Substitutions in a minibinder against quinol monooxygenase YgiN

The target was quinol monooxygenase YgiN from Micromonospora. Its site was a largely helical surface rich in alanine and glutamate, together with a proline-containing loop and a few strand residues.

Target sequence: MLKIKVSRVRPDKVEQLRAWLAEATRRADEIRETFVNEGVTHEQGFILETTNGPVFVYAVESADYEAAARAFQESPFPIDAEHKAVLAEVLDGEVNVPLLLDVRL

Starting binder, 89 residues: SKNLQRYKKKAQKIIREFNKKLKNVPKDKKSQFKYLDELEKALDKLADDTKDKLGKDYDKQKKFIKLYIEVARKAVEKGLLPKYMSETR

Folding the sequences together gives this model.
Amino acid sequence: MLKIKVSRVRPDKVEQLRAWLAEATRRADEIRETFVNEGVTHEQGFILETTNGPVFVYAVESADYEAAARAFQESPFPIDAEHKAVLAEVLDGEVNVPLLLDVRL
Amino acid sequence: SKNLQRYKKKAQKIIREFNKKLKNVPKDKKSQFKYLDELEKALDKLADDTKDKLGKDYDKQKKFIKLYIEVARKAVEKGLLPKYMSETR
């Protein structure tokens, strides 16, 4: 199951988010350990500049997104705690982006 | 390992119960630091009770608890503890 989430980024916090994503990428082995606990197989994220300000686009592949989201929220891993702390500081609300096409095998 | 996975699931359950309790914690920083002290104590007790099963992983998990709580304490200092605890993927 693929889930995409779009969140507004505080304009003065874009570089903080960019720096964190680069750091998280360098720590990919730690992230892979969290995937076992969360049931995640792939994650991607990028920052998109728009006329309404910067947004963080985050995609996650998992068998059960609700369970993965809960496991992240409740995660005992330090890297997930660090991630949550950055998100709490830099994000400014989720953008409602309705799916217009959703096709599976 | 199976023992580490079982430990992680128990730690997650503790964090889940503390997330539920946060609603009842007064919003002042002193109360929120006390809440985190209690969470740290609960996580430390779990790790200590599981020490033999964790083996070589024990020291790493104790370090993880310290780092986890340090991050949460910084969130208290910034006035972000509820938002921090509620973040999802």

All structures and binding outcomes described here were computed, and none was measured. Each mutant was made from, and compared with, the best design so far, called the incumbent.

The first mutant had lysine in place of Arg16 and arginine in place of Glu87. Arg16, in the binder's first helix, had formed a salt bridge with target Glu74, while Glu87, in its tail, had touched target Lys84, Leu87 and Ala88. The calculation disfavored the pair. Lys16 lost the salt bridge, and Arg87 lost a hydrogen bond to the target backbone and sat near the like-charged target Lys5. Either substitution could have been responsible.

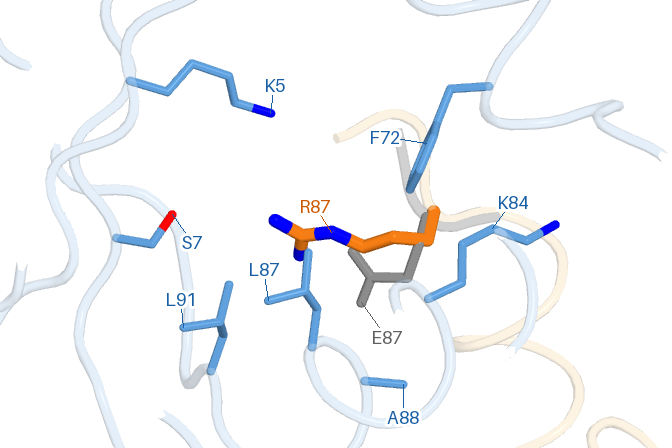
Arginine (orange) in place of Glu87 (gray), with target residues in blue, including Lys5, Lys84 and Leu87. Only one of the repeated predictions is pictured each time, with dashes for its possible hydrogen bonds; the text goes by what most predictions agree on, which may be fewer bonds.

Next came phenylalanine in place of Ser86 and lysine in place of Arg89. The serine's backbone had hydrogen-bonded to target Gln73, and the terminal arginine had made salt bridges with target Glu38, Glu43 and Asp80. This mutant was strongly disfavored. It could not be placed reliably on the target, leaving the cause unresolved.

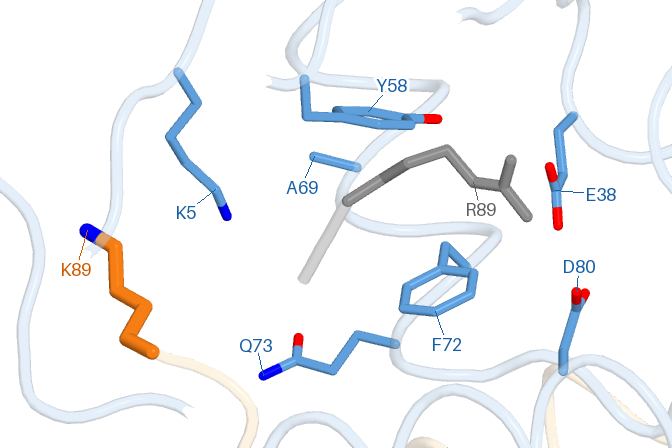
Lysine in place of Arg89, overlaid on the incumbent's pose near target Glu38, Tyr58 and Asp80.

Tyrosine was tried in place of Phe64, a third-helix residue that had rested against target Pro78. The calculation favored it, and the mutant became the incumbent. The ring kept its proline contact, a hydrogen bond formed with target Glu33, and binder Tyr68 now reached target Pro76. The added hydroxyl probably helped by giving the glutamate a partner without sacrificing packing.

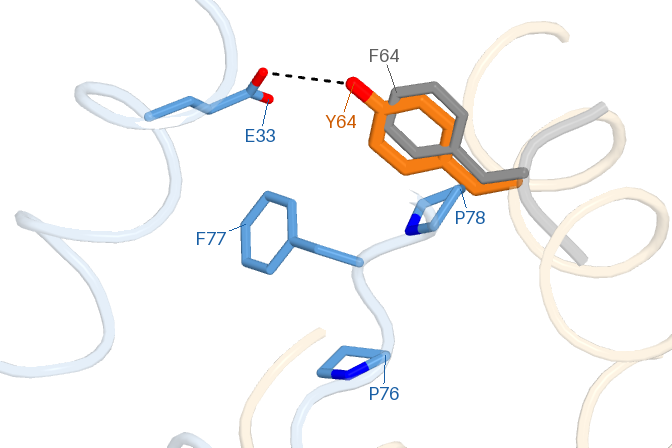
Tyrosine in place of Phe64, with target Glu33, Phe77 and Pro78.

In the first helix, leucine went in place of Gln12, which had hydrogen-bonded to target Asn37 and touched Glu74. The substitution was heavily disfavored, and no dependable binding mode emerged. Leucine's side chain cannot form hydrogen bonds, which may have mattered beside these polar residues.

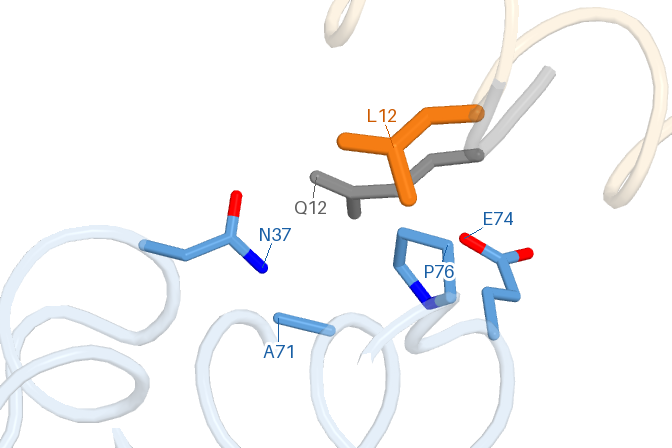
Leucine in place of Gln12, with target Asn37 and Glu74.

Methionine in place of Tyr84 was combined with isoleucine in place of Glu87. The tyrosine, in the fourth helix, had covered target Ala81, Lys84 and Ala85, and the glutamate had lain against target Lys84, Leu87 and Ala88. Strongly favored by the calculation, both substitutions joined Tyr64 in the incumbent. The new residues kept the same neighbors, although the hydrogen bond to the backbone of target Ala88 was gone. Aliphatic side chains plausibly suited this mostly nonpolar patch, but neither substitution was tested alone.

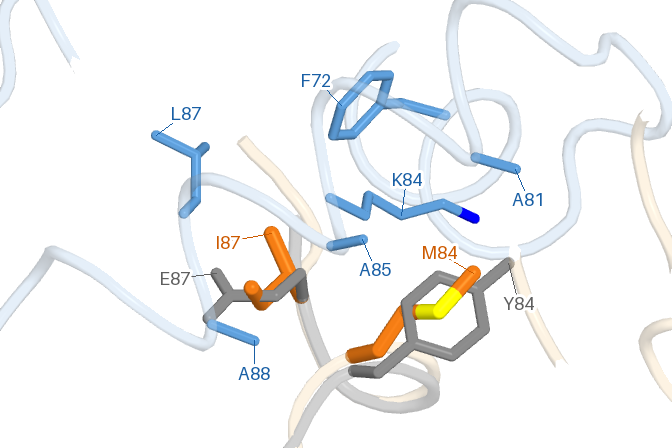
Isoleucine in place of Glu87 and methionine in place of Tyr84, with target Ala81, Lys84, Ala85, Leu87 and Ala88.

Leucine was then put in place of Tyr64, which had bonded to target Glu33 and leaned on Phe77 and Pro78. The calculation strongly disfavored it. Leucine found no lasting contact, and binder Arg89 lost its hydrogen bond to target Tyr58. A shorter, nonaromatic side chain apparently could not fill the ring's role.

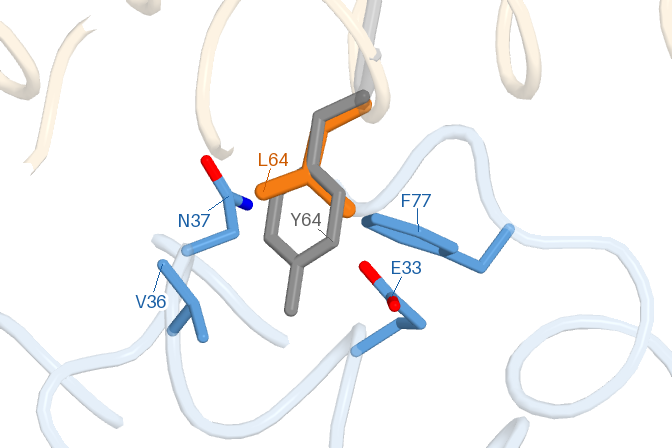
Leucine in place of Tyr64, with the incumbent overlaid on the mutant's pose near target Glu33, Val36 and Phe77.

Another mutant carried alanine in place of Met84 and leucine in place of Arg89. The methionine had touched target Ala81, Lys84 and Ala85; the arginine had paired with target Glu38 and Glu43 beside Tyr58 and Phe72. The calculation had no clear preference, so the incumbent stayed. Alanine reached only target Lys84, while leucine lay among target Tyr58, Val60, Tyr65, Ala68, Ala69 and Phe72. This nonpolar packing may have offset the lost salt bridges and methionine contacts.

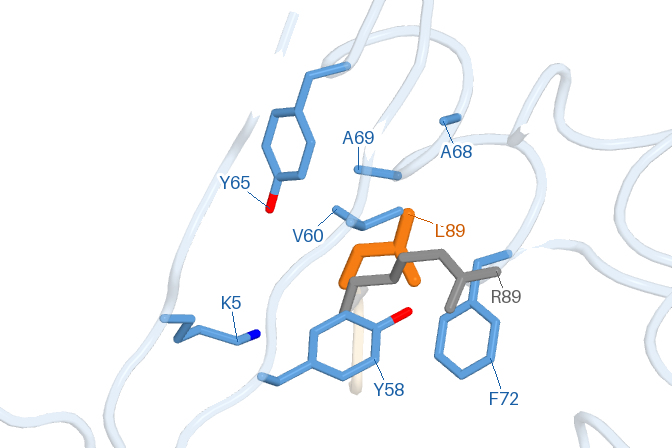
Leucine in place of Arg89, with target Tyr58, Val60, Tyr65 and Phe72.

Tyrosine in place of Lys8 came with lysine in place of Ser86. The old residues had met target Phe77 and Gln73, respectively. The pair was neither favored nor disfavored and was not kept. Tyr8 added contacts with target Asn37 and Pro76 to no evident benefit. Lys86 retained the bond to target Gln73, presumably because it was made through the binder's backbone.

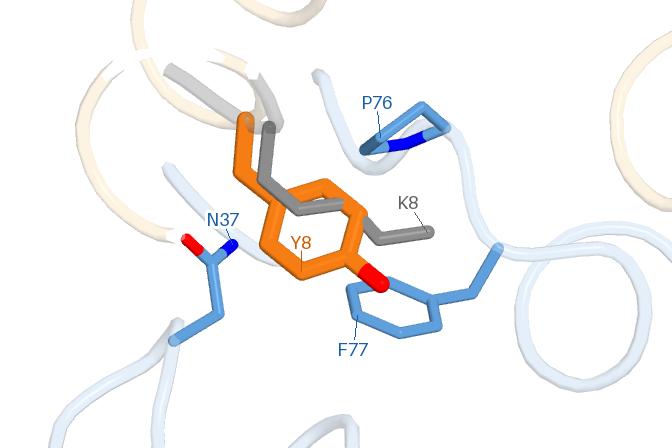
Tyrosine in place of Lys8, with target Asn37, Pro76 and Phe77.

The next mutant had lysine in place of Ala11, which had sat against target Pro76, and isoleucine in place of Lys78, the salt-bridge partner of target Glu89. It was disfavored by a wide margin. Neither new residue engaged the target consistently, and binder Lys8, Gln12 and Lys60 also lost contacts. Crowding at the proline, loss of the charge pair, or both may have shifted the binder.

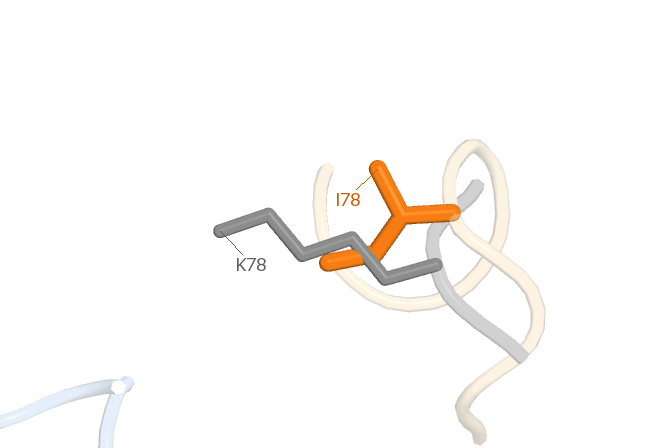
Isoleucine in place of Lys78, with the incumbent overlaid on the mutant's pose and no target residue near enough to draw.

Glutamate was tried in place of Arg89, the partner of target Glu38 and Glu43. The calculation strongly disfavored this charge reversal and left the binder's position uncertain. Repulsion from those target glutamates was a likely cause.

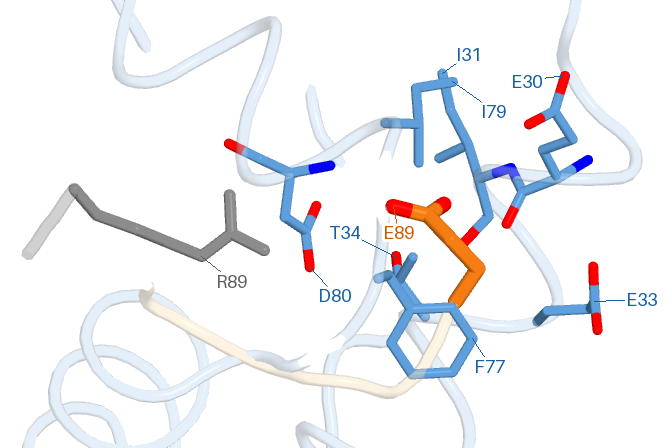
Glutamate in place of Arg89, overlaid on the incumbent's pose, with target Glu30, Glu33, Phe77 and Asp80.

Tyrosine in place of Lys8 returned, now with leucine in place of Met84. The lysine had touched target Phe77, and the methionine target Ala81, Lys84 and Ala85. This mutant came out about level with the incumbent, which was retained. Tyrosine again reached target Asn37, and leucine kept the methionine's neighbors except Ala81. Both positions seemed to allow some variety.

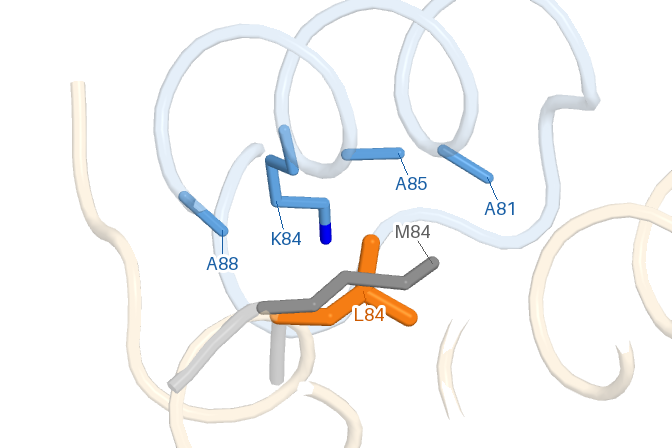
Leucine in place of Met84, with target Ala81, Lys84 and Ala85.

Arginine in place of Lys60 was paired with phenylalanine in place of Leu80. The lysine, in the third helix, had formed a salt bridge with target Glu33, and the leucine, in the fourth, had contacted target Glu89. The pair was sharply disfavored and gave no trustworthy arrangement of the complex. Charge was conserved, so size or shape at either position may have been at fault.

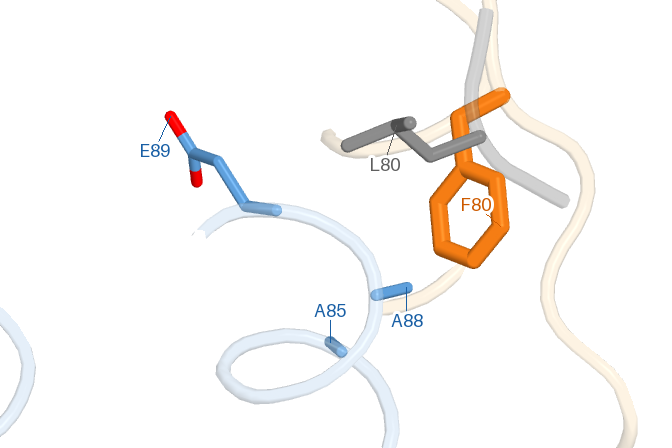
Phenylalanine in place of Leu80, overlaid on the incumbent's pose near target Ala85, Ala88 and Glu89.

Lysine went in place of Tyr64, which had spanned target Glu33, Phe77 and Pro78. The calculation heavily disfavored it. The new lysine touched target Pro78 and formed a salt bridge with Glu33, but binder Lys60 lost its own bridge to that glutamate, and binder Ser86 its bond to target Gln73. The substitution seemed merely to exchange one charge pair for another while giving up the ring.

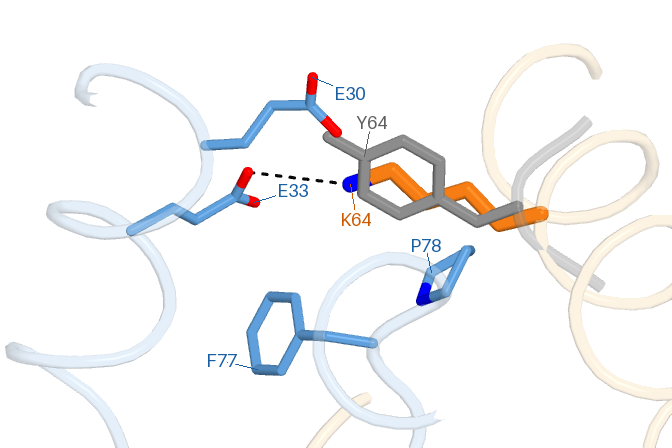
Lysine in place of Tyr64, with target Glu30, Glu33, Phe77 and Pro78.

Arginine in place of Leu80 and alanine in place of Ser86 followed. The leucine had lain against target Glu89, and the serine's backbone had bonded to target Gln73. This mutant was strongly disfavored. Although arginine could in principle have paired with the glutamate, no reliable complex was predicted, so contacts could not explain the result.

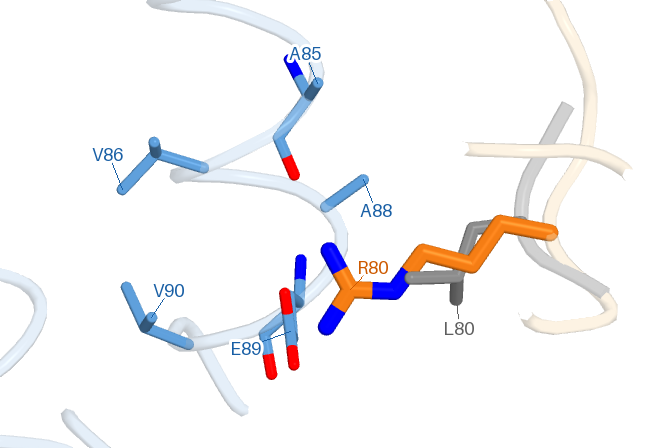
Arginine in place of Leu80, overlaid on the incumbent's pose near target Ala85, Ala88 and Glu89.

Histidine was put in place of Lys60, the salt-bridge partner of target Glu33. The calculation disfavored it greatly and did not settle on a placement. Histidine is shorter than lysine and mostly uncharged at neutral pH, so it probably could not maintain the bridge.

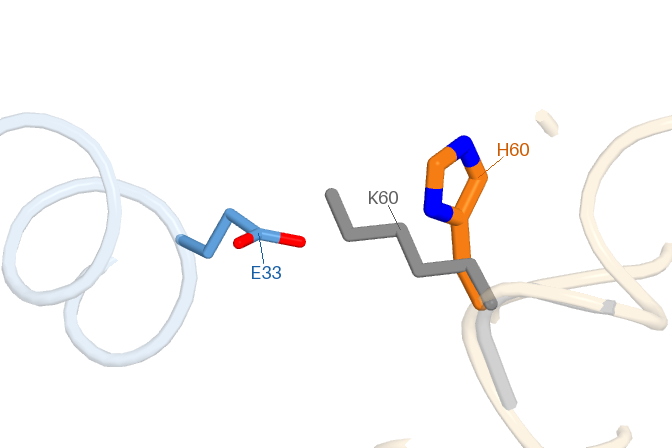
Histidine in place of Lys60, overlaid on the incumbent's pose beside target Glu33.

Histidine was also tried in place of Arg89, which had bridged to target Glu38 and Glu43 and touched Val40, Tyr58 and Phe72. The calculation was essentially indifferent, and arginine stayed. Histidine hydrogen-bonded to target Glu38 and Tyr58 and nestled against Tyr65, Ala68, Ala69 and Phe72. As with leucine, other contacts appeared able to stand in for the salt bridges.

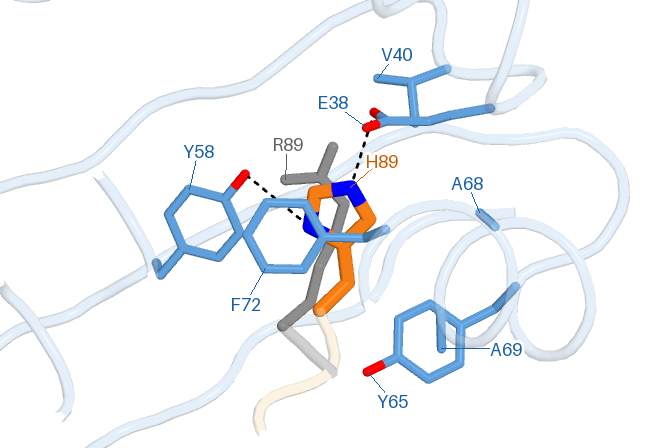
Histidine in place of Arg89, with target Glu38, Tyr58, Tyr65 and Phe72.

In the third helix, asparagine went in place of Leu67, a neighbor of target Pro78. The mutant was strongly disfavored, with no well-defined binding mode. A polar amide was probably a poor replacement for leucine against the nonpolar proline ring.

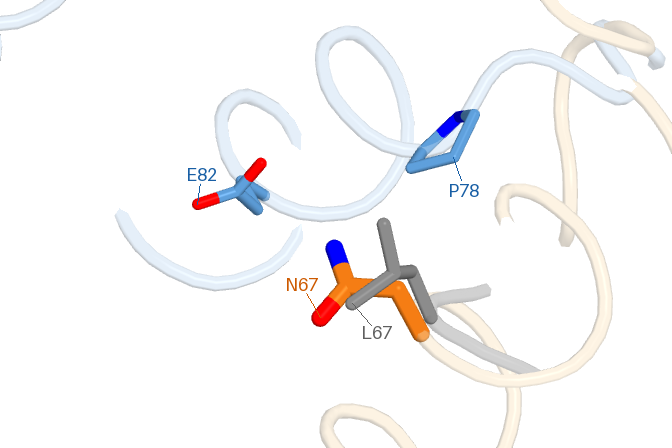
Asparagine in place of Leu67, overlaid on the incumbent's pose near target Pro78 and Glu82.

One helical turn along, isoleucine was put in place of Val71, which had touched target Ala81 and Glu82. Neither design was clearly favored, and valine remained. Isoleucine also reached target Pro78, and the backbone of binder Thr88 gained a bond to target Lys5. There seemed to be room for the extra carbon but little need for it.

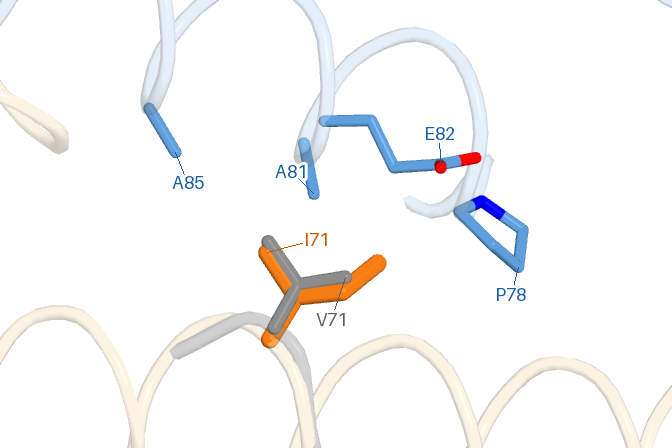
Isoleucine in place of Val71, with target Pro78, Ala81 and Glu82.

In the tail, serine was tried in place of Thr88, which had rested on target Ala69 and Gln73. The calculation rated the two about equally, leaving the incumbent unchanged. Serine gave up that packing but hydrogen-bonded to the backbone of target Ala69, perhaps an even trade.

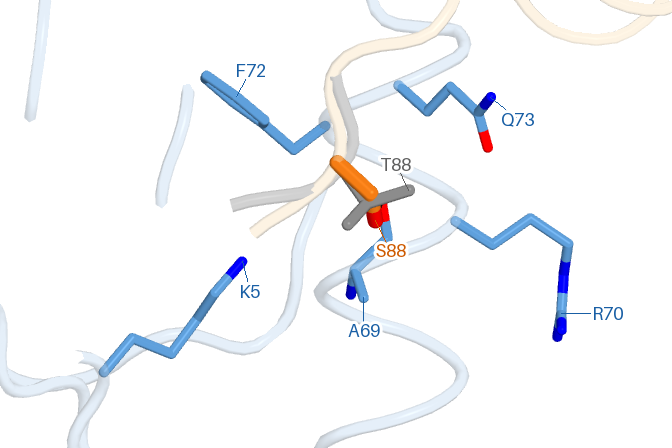
Serine in place of Thr88, with target Ala69, Phe72 and Gln73.

The best design overall had tyrosine in place of Phe64, methionine in place of Tyr84 and isoleucine in place of Glu87. The calculation strongly favored it over the starting binder and predicted its interface with confidence.

Final sequence: SKNLQRYKKKAQKIIREFNKKLKNVPKDKKSQFKYLDELEKALDKLADDTKDKLGKDYDKQKKYIKLYIEVARKAVEKGLLPKMMSITR

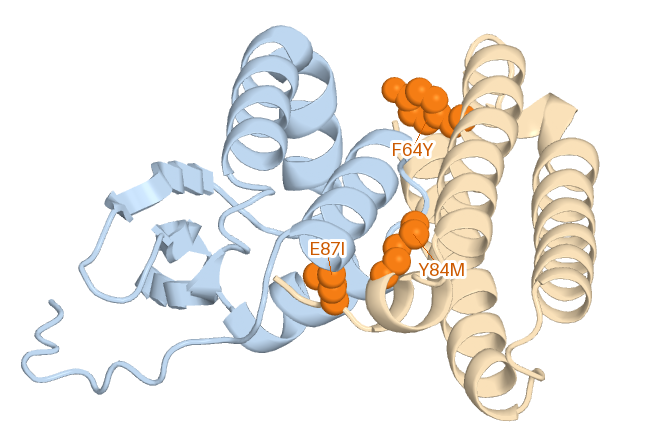
The final complex, with the target in pale blue, the binder in pale orange and its substituted side chains, Tyr64, Met84 and Ile87, as orange spheres.

Taken together, the predictions favored a binder that covered the target's Pro76 to Pro78 loop with nonpolar side chains and supplied polar partners around it. Binder position 64 did best with an aromatic ring, especially tyrosine, which also reached target Glu33. Single substitutions likewise supported keeping binder Leu67 against target Pro78, binder Lys60 opposite target Glu33 and binder Gln12 beside target Asn37. Along the target helix from Ala81 to Ala88, the favored combination was methionine at binder position 84 with isoleucine at 87, though smaller nonpolar residues at 84 were tolerated in double mutants. Binder position 89 accepted arginine, histidine or, alongside alanine at 84, leucine, and positions 8, 71 and 88 allowed some variation without gain.

The predictions argued against leucine or lysine at binder position 64, leucine at 12, histidine at 60, asparagine at 67 and a negative charge at 89. Substitutions at binder Ala11, Arg16, Lys78 and Leu80 appeared only in disfavored pairs, so the case for preserving each of those residues was less certain.